# Side-chain swaps in an antibody against ATG27

The starting design was an antibody Fv, a pair of heavy-chain and light-chain variable domains, with no reliably modelled position on its target, Autophagy-related protein 27 (ATG27) from Vanderwaltozyma polyspora. All structures and binding outcomes here were computed rather than measured.

Target sequence: LKCANNRVLRKYHIDKHSAKKSVARDTPPSKTTEKWYVNPCEEHPADDIYDGCDKSDDICGIVMVDLPVFNKDPFVIKRIEATDMASFTATEESNALVLRYTGISWGQNMVAANIRYFCDKNSNEDEITSSIWANNDISIIIKGPSGCKK

Starting design: VH: QVQLVQSGAEVKKPGSSVKVSCKASGYTFTDYFMNWVRQAPGQGLEWIGQIWPGMSDTRYNAKFQGRVTITVDKSTTTAYMELSSLRSEDTAVYFCARLEVEGWTEAFDIWGQGTTVTVSS VL: DIQMTQSPSSLSASVGDRVTITCKASQSIASYLNWYQQKPGKAPKFLIYKASSLQSGVPDRFSGSGSGTDFTLTISSLQPEDFATYFCQQYVSYPYTFGQGTKLEIK

In silico complex, binder last:
């Protein structure tokens, strides 16, 4: 009942939405693909999520490398899953709902995630518009109804 | 210090209504859900419903929907639970309890002392 | 509704004993389970959240474990002040539901 009772989250339409995005980048001699899935409120998990993600994940990120010049199959180099094993807080910035997860395990490292929701009243779905790494922190921006107050 | 202080014991006849009060102090009243839980003699605990004082949003256990009304008065930081059409099986101790919500956790961390409601003819 | 069933309904034990109380959910609740202690004539007291985490001020002789449907509360060395009724409670879905209670009596 995290989203129903959290004093910040309950003010927002976040419990009806999930969001996903796949981004490919050229990193010669390889190609890198990042796949992101964000669903902090479990009531409406996406029906079609990426292989290696669980519908119960709040955040799932998969980074794959493809080496076509070497005729090798794509392989996962990073898997990030934020579950109830990570610390979670919700706050408000001046024009955004902010979710912060810390203590997400990636191998021997710890990763933090910051999800910023901005309101878009003209959309029926949440869209991930940015996913940016800074050190071991991932910052994700989502625009859509979830960022709108009830 | 955080404290919930409830109104005194009540003796009621079947068919009547009871309104129990819960005065909160020592914390920001509008930041926490207020809940009502009852305990019949020799029985376990039964959740009745909740209210968020910030927006007066309520949610009720379906067993009580239609007979219970939970309200707040923000100026006195007091919550109320009114139960109507009383029956003998409504005889119980009624507690208010604050819901603490942080991260992945929810718990009734602060309870009132309880209000005994006796329904007898 | 998620039904919570505790075992045993009551037990007697001596000071210093190790005591284990179990709680079973009618469907998976992951780790979203709390434990409360209630002494006669008093309101419940919050002990453990998220199955295994102790609330501030709770003696470390109390511990909780489990996930999914099966949970335990353990008191490692029973003290005279531990006689009470213990309740588990799930918070995964509405309505919140409690176990029927386990009454712990100390000789």
């Amino acid at each position: 009942l995290k989203c129903a009772n959290n004093r910040v989250l309950r003010k927002y339409h976040i419990d009806k939405h999930s969001a996903k995005k796949s981004v490919a980048r050229d990193t010669p001699p390889s190609k890198t693909t990042e796949k992101w899935y964000v669903n902090p409120c479990e009531e409406h998990p996406a029906d079609d999520i990426y292989d290696g993600c669980d519908k119960s994940d709040d955040i799932c990120g998969i980074v794959m490398v493809d080496l076509p010049v070497f005729n090798k199959d794509p392989f996962v180099i990073k898997r990030i899953e934020a579950t109830d094993m990570a610390s979670f807080t919700a706050t408000e910035e001046s024009n955004a709902l902010v979710l912060r997860y810390t203590g997400i395990s990636w191998g021997q490292n710890m990763v933090a995630a910051n999800i910023r929701y901005f309101c878009d009243k003209n959309s029926n779905e949440d869209e991930i518009t940015s996913s940016i790494w800074a050190n071991n922190d991932i910052s994700i921006i989502i625009k859509g109804p979830s960022g709108c107050k009830k | 210090q955080v404290q919930l202080v409830q109104s005194g014991a009540e003796v009621k006849k079947p068919g009547s209504s009871v309104k129990v009060s819960c005065k909160a102090s020592g914390y920001t009243f509008t930041d926490y859900f207020m809940n009502w839980v009852r305990q019949a003699p020799g029985q376990g605990l039964e959740w009745i419903g909740q209210i968020w004082p910030g927006m007066s949003d309520t949610r009720y256990n379906a067993k009580f929907q239609g007979r219970v009304t939970i309200t707040v008065d923000k100026s006195t930081t007091t919550a109320y639970m009114e139960l109507s059409s009383l029956r003998s099986e409504d005889t119980a101790v009624y507690f208010c309890a604050r819901l603490e919500v942080e991260g992945w956790t929810e718990a009734f961390d602060i309870w009132g002392q309880g209000t005994t409601v006796t329904v007898s003819s | 509704d998620i039904q919570m069933t505790q075992s045993p309904s009551s037990l007697s034990a001596s000071v210093g004993d190790r005591v284990t109380i179990t709680c079973k959910a009618s469907q998976s609740i992951a780790s979203y389970l709390n434990w409360y202690q209630q002494k006669p004539g008093k309101a419940p007291k919050f002990l453990i959240y998220k199955a295994s985490s102790l609330q501030s001020g709770v003696p470390d002789r109390f511990s909780g474990s489990g996930s999914g449907t099966d949970f335990t509360l353990t008191i490692s060395s029973l003290q005279p002040e531990d006689f009470a009724t213990y309740f588990c409670q799930q918070y995964v879905s509405y309505p919140y539901t409690f176990g029927q209670g386990t009454k712990l009596e100390i000789k």

Residues are numbered sequentially along each chain, not by an antibody convention. Each design was made from the running best and compared with it.

## Heavy-chain Trp52Glu/light-chain Val92Trp

This variant was predicted to bind the target about as well as the start. It traded an aromatic ring for an acid in CDR-H2 and added bulk in CDR-L3. Neither design settled into a dependable pose, leaving no contacts to compare, and the start remained the running best.

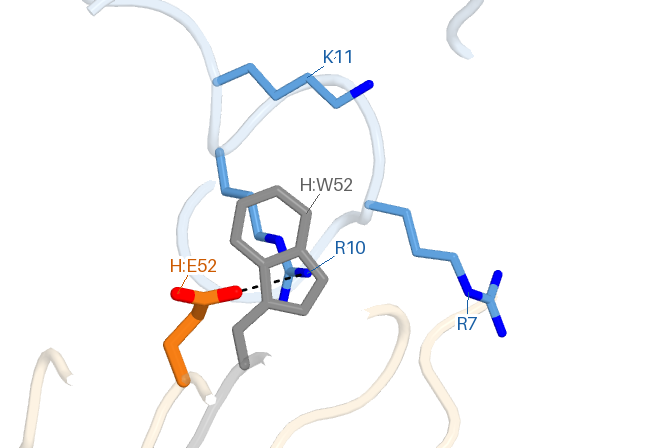
Heavy-chain Trp52Glu with target Arg7, Arg10 and Lys11, showing the old side chain in gray, the new one in orange and target residues in blue. The close-ups each come from a single predicted structure, whose polar contacts are dashed; some don't hold up in repeat predictions, and the text doesn't count them.

## Heavy-chain Phe33Trp/light-chain Val92Tyr

This variant's engagement with the target was predicted to intensify, and a credible pose emerged. Heavy-chain Trp33, in CDR-H1, lay against target Asn5 and Arg10 and hydrogen-bonded to the Asn5 backbone. Light-chain Tyr92 only grazed target Leu1.

Tryptophan offers a broader ring than phenylalanine and adds a hydrogen-bond donor, which may have helped, but neither swap was tested alone. Both were carried forward.

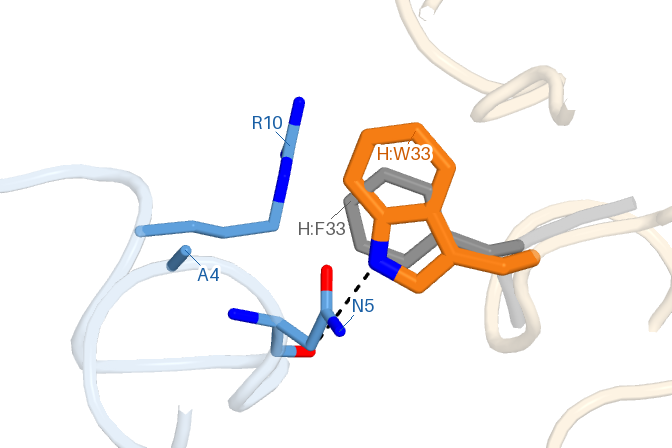
Heavy-chain Phe33Trp with target Ala4, Asn5 and Arg10.

## Light-chain Tyr32His

Light-chain Tyr32His came next, and predicted binding was impaired. The CDR-L1 tyrosine had rested against target Asp84 and hydrogen-bonded to it; with histidine, the pose became uncertain. The shorter side chain perhaps could not reach the acid, and tyrosine stayed.

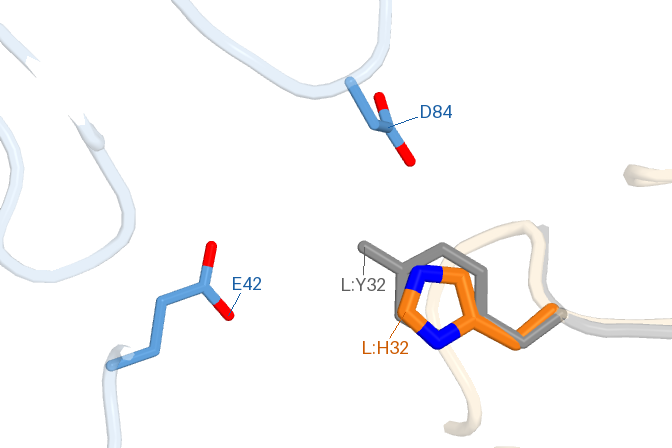
Light-chain Tyr32His with target Glu42 and Asp84.

## Heavy-chain Glu106His

The heavy-chain Glu106His variant was predicted to bind far worse. The CDR-H3 glutamate had nestled against target Leu1 and Asn5, hydrogen-bonding to the latter. Histidine gave no trustworthy pose, possibly because its compact, polar ring could not reproduce that fit.

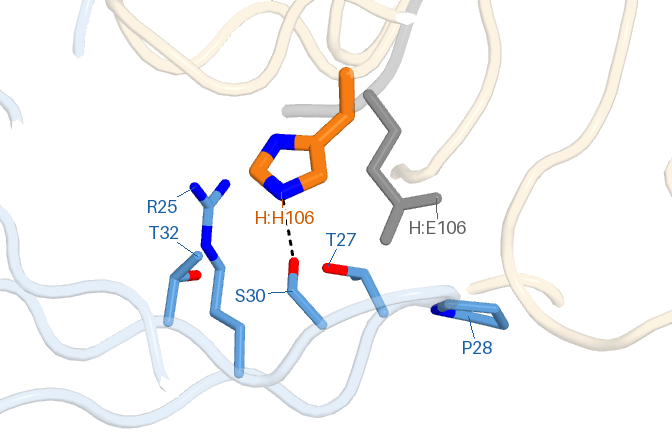
Heavy-chain Glu106His, with the old binder laid onto the new pose, and target Arg25, Thr27, Pro28, Ser30 and Thr32.

## Heavy-chain Glu106Asp

With heavy-chain Glu106Asp, modelled engagement faded sharply, and the antibody could not be placed reliably. Aspartate keeps the charge but is one methylene shorter, suggesting that charge alone could not replace glutamate's reach to target Leu1 and Asn5.

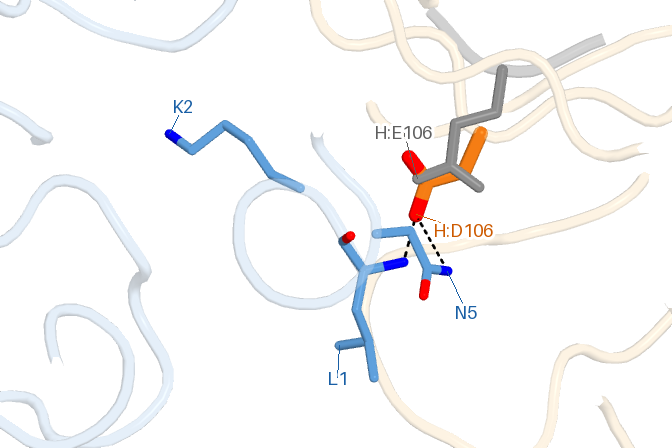
Heavy-chain Glu106Asp with target Leu1, Lys2 and Asn5.

## Heavy-chain Glu106Lys

The heavy-chain Glu106Lys swap brought a severe impairment of predicted binding, with no clear pose. Lysine is long, but it reverses the charge and cannot accept a hydrogen bond from target Asn5, either of which may have mattered. The running best kept glutamate.

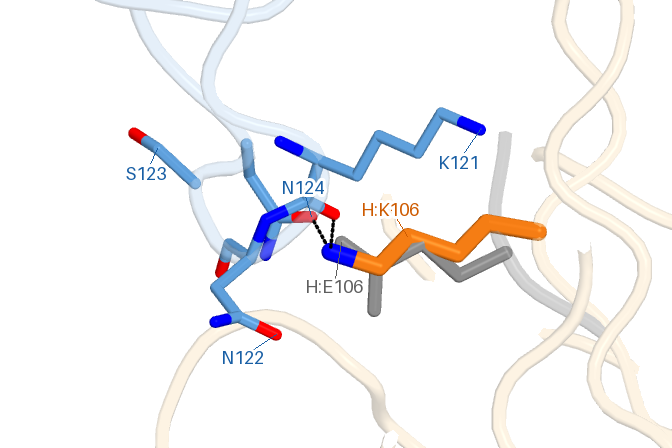
Heavy-chain Glu106Lys, with the old binder laid onto the new pose, and target Lys121, Asn122, Ser123 and Asn124.

## Heavy-chain Met55Asp

The heavy-chain Met55Asp variant was predicted to bind better. The CDR-H2 methionine had only brushed target Arg10, whereas aspartate formed a salt bridge with it, a plausible source of the gain.

Contacts shifted elsewhere too. Light-chain Lys50 gained a salt bridge to target Asp84, and light-chain Tyr91 a backbone-to-backbone hydrogen bond with target Leu1. Light-chain Tyr32 gained a hydrogen bond to target Glu42 but lost its packing against Asp84, while heavy-chain Val101 stopped leaning on target Asn6. This design became the running best.

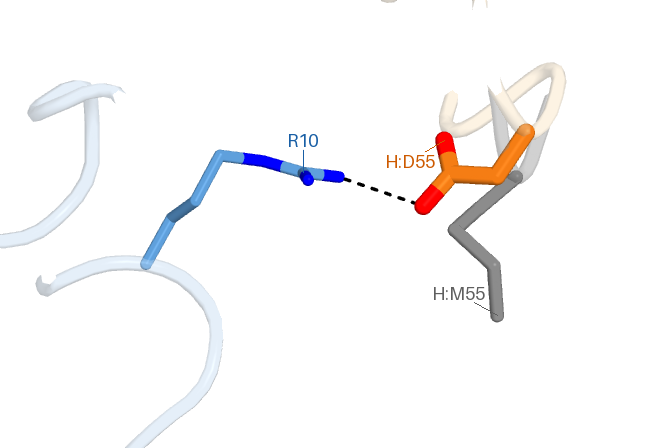
Heavy-chain Met55Asp with target Arg10.

## Heavy-chain Asp55Arg

The heavy-chain Asp55Arg variant's predicted engagement fell steeply, and its placement was unclear. The swap replaced the acidic partner of target Arg10 with a like charge, probably turning attraction into repulsion. Aspartate was retained.

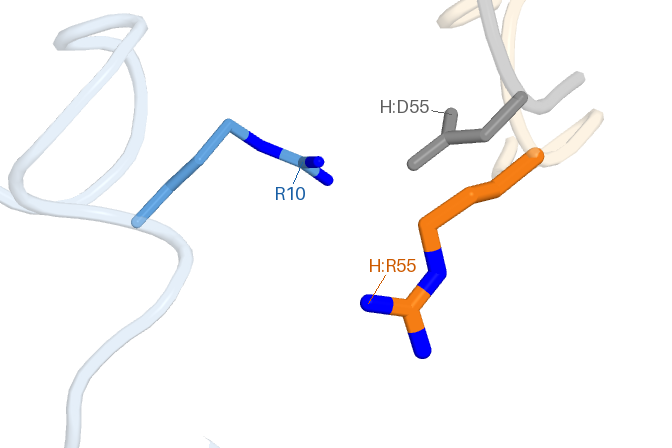
Heavy-chain Asp55Arg with target Arg10.

## Heavy-chain Glu106Phe

The heavy-chain Glu106Phe swap had essentially no net effect on predicted binding. Phenylalanine gave up the contact with target Leu1 and the hydrogen bond to Asn5, but pressed against Lys2, Asn5 and Asn6.

Heavy-chain Val101 gained backbone hydrogen bonds to target Asn6 and Arg7, and heavy-chain Asp31 exchanged its backbone hydrogen bond to Arg7 for packing. Heavy-chain Trp33 and Arg59 lost their hydrogen bonds to target Asn5. Gains and losses apparently balanced, so an acid was not essential here, though the running best was unchanged.

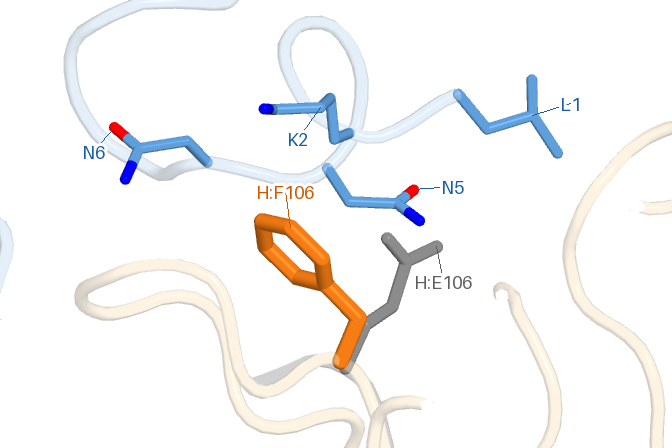
Heavy-chain Glu106Phe with target Leu1, Lys2, Asn5 and Asn6.

## Light-chain Ala30Gln

The light-chain Ala30Gln variant was predicted to bind far worse and was set aside. The CDR-L1 alanine had made no lasting contact with the target, and glutamine yielded no reliable pose, so the contacts do not explain the drop.

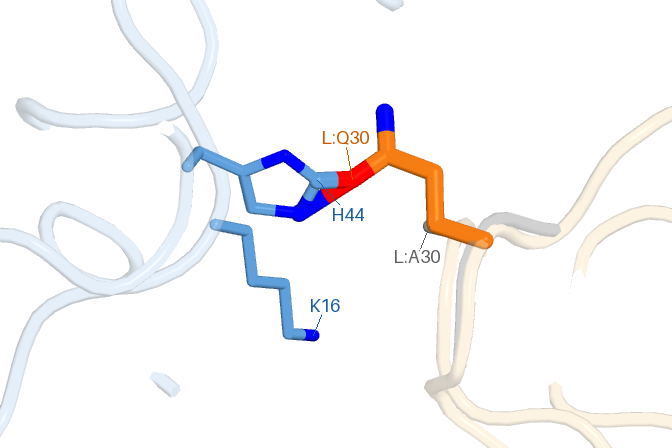
Light-chain Ala30Gln, with the old binder laid onto the new pose, and target Lys16 and His44.

## Light-chain Lys50Arg

With light-chain Lys50Arg, computed engagement weakened greatly. The CDR-L2 lysine had met target Asp84 through packing, a salt bridge and a hydrogen bond to its backbone. Arginine preserved the charge but left the pose in doubt, perhaps because its broad, flat tip fitted poorly. Lysine stayed.

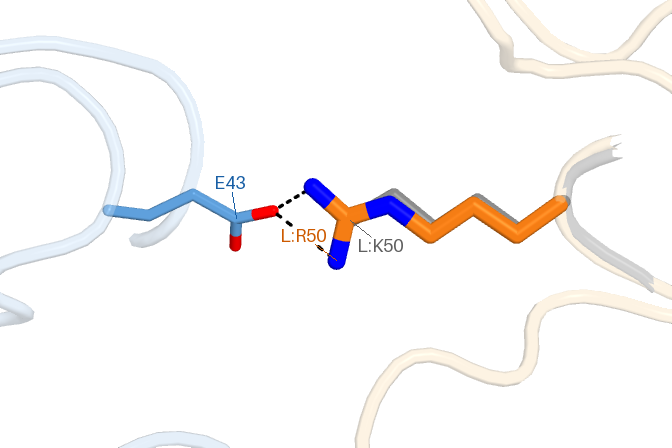
Light-chain Lys50Arg, with the old binder laid onto the new pose, and target Glu43.

## Heavy-chain Arg59Trp

Heavy-chain Arg59Trp followed, and predicted binding was badly impaired. The CDR-H2 arginine had hydrogen-bonded to target Asn5, a contact that a rigid, bulky ring may have been unable to make. No convincing pose remained, and the swap was dropped.

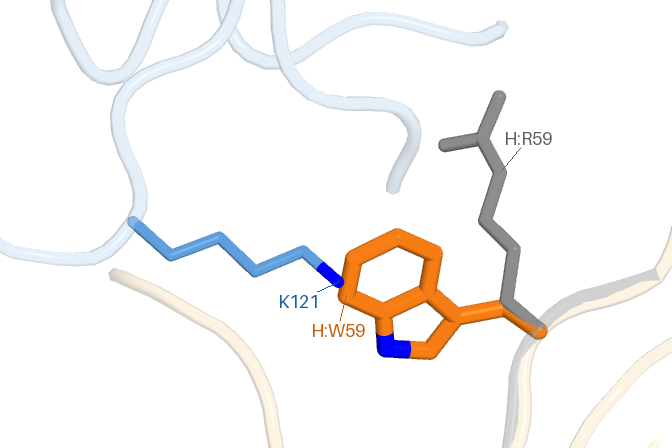
Heavy-chain Arg59Trp, with the old binder laid onto the new pose, and target Lys121.

## Light-chain Ala30Arg

The light-chain Ala30Arg variant was predicted to bind far better. Where alanine had lacked a consistent partner, arginine lay against target Glu42 and formed salt bridges with both Glu42 and Asp84. Given glutamine's result, positive charge at the end of a long side chain probably mattered more than added size.

Heavy-chain Gln50 also gained a hydrogen bond to target Asn5. Light-chain Tyr32 lost its hydrogen bond to target Glu42 and settled back against Asp84, while light-chain Lys50 lost its salt bridge to that aspartate. This design became the running best.

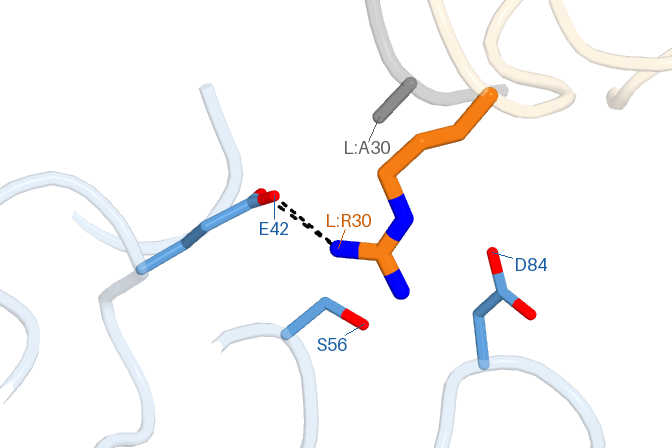
Light-chain Ala30Arg with target Glu42, Ser56 and Asp84.

## Heavy-chain Gly103Trp/light-chain Tyr91Val

This variant's predicted engagement faded drastically, leaving no dependable pose. Heavy-chain Gly103 had skimmed target Lys2 and Phe88, and light-chain Tyr91 had shared a backbone hydrogen bond with target Leu1. Tryptophan may have crowded CDR-H3, or valine may have reshaped CDR-L3, but their effects could not be separated. Neither was kept.

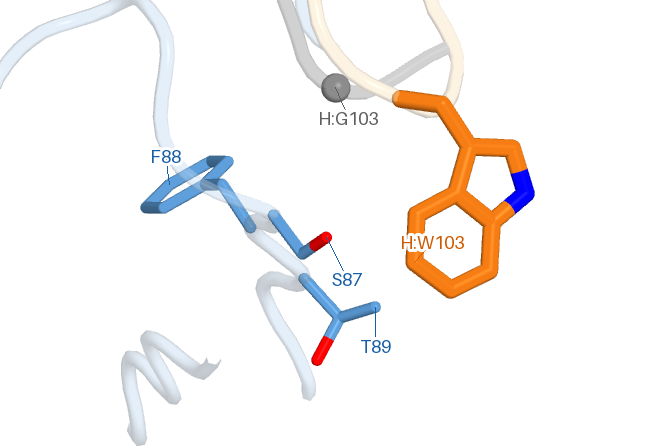
Heavy-chain Gly103Trp with target Ser87, Phe88 and Thr89.

## Heavy-chain Phe33Trp/Met55Asp with light-chain Ala30Arg/Val92Tyr

The best design overall carried these four swaps. It was predicted to bind far better than the start, with moderate confidence in its modelled interface.

Final design: VH: QVQLVQSGAEVKKPGSSVKVSCKASGYTFTDYWMNWVRQAPGQGLEWIGQIWPGDSDTRYNAKFQGRVTITVDKSTTTAYMELSSLRSEDTAVYFCARLEVEGWTEAFDIWGQGTTVTVSS VL: DIQMTQSPSSLSASVGDRVTITCKASQSIRSYLNWYQQKPGKAPKFLIYKASSLQSGVPDRFSGSGSGTDFTLTISSLQPEDFATYFCQQYYSYPYTFGQGTKLEIK

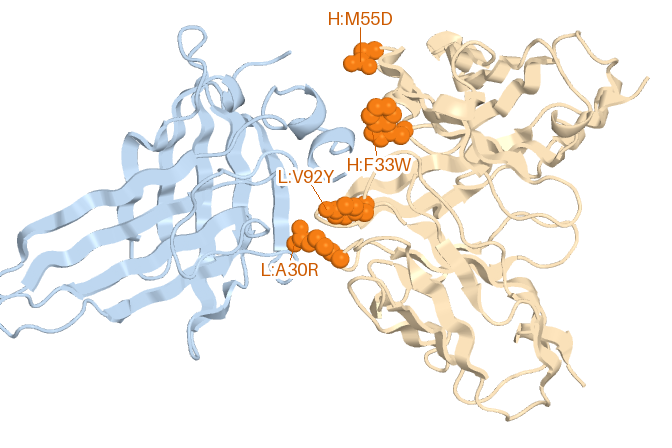
The whole final complex, with the target in pale blue, the binder in pale orange and side chains that differ from the start as orange spheres.

## What this target wants from a binder

The predictions favored complementary charges at two patches. Target Arg10 took acids at heavy-chain 55 and 57, along with tryptophans at heavy-chain 33 and 52. Target Glu42 and Asp84 took arginine at light-chain 30, with light-chain Tyr32 and Lys50 also holding Asp84.

Target Asn5 drew hydrogen bonds from heavy-chain Trp33, Gln50 and Glu106 and light-chain Tyr94 and Tyr96, while heavy-chain Arg59 ended up bonded to the backbone of target Ala4. Heavy-chain Trp104, which was never varied, spread its large ring across target Lys2, Asp58, Thr83, Asp84, Phe88 and Tyr101.

At heavy-chain 106, the models accepted glutamate or phenylalanine but disfavored histidine, aspartate and lysine. They also argued against arginine at heavy-chain 55, tryptophan at heavy-chain 59, glutamine at light-chain 30, histidine at light-chain 32, arginine at light-chain 50, and the heavy-chain Gly103Trp/light-chain Tyr91Val pair. Overall, they favored matching charge together with reach and shape, since even swaps that preserved charge could be costly.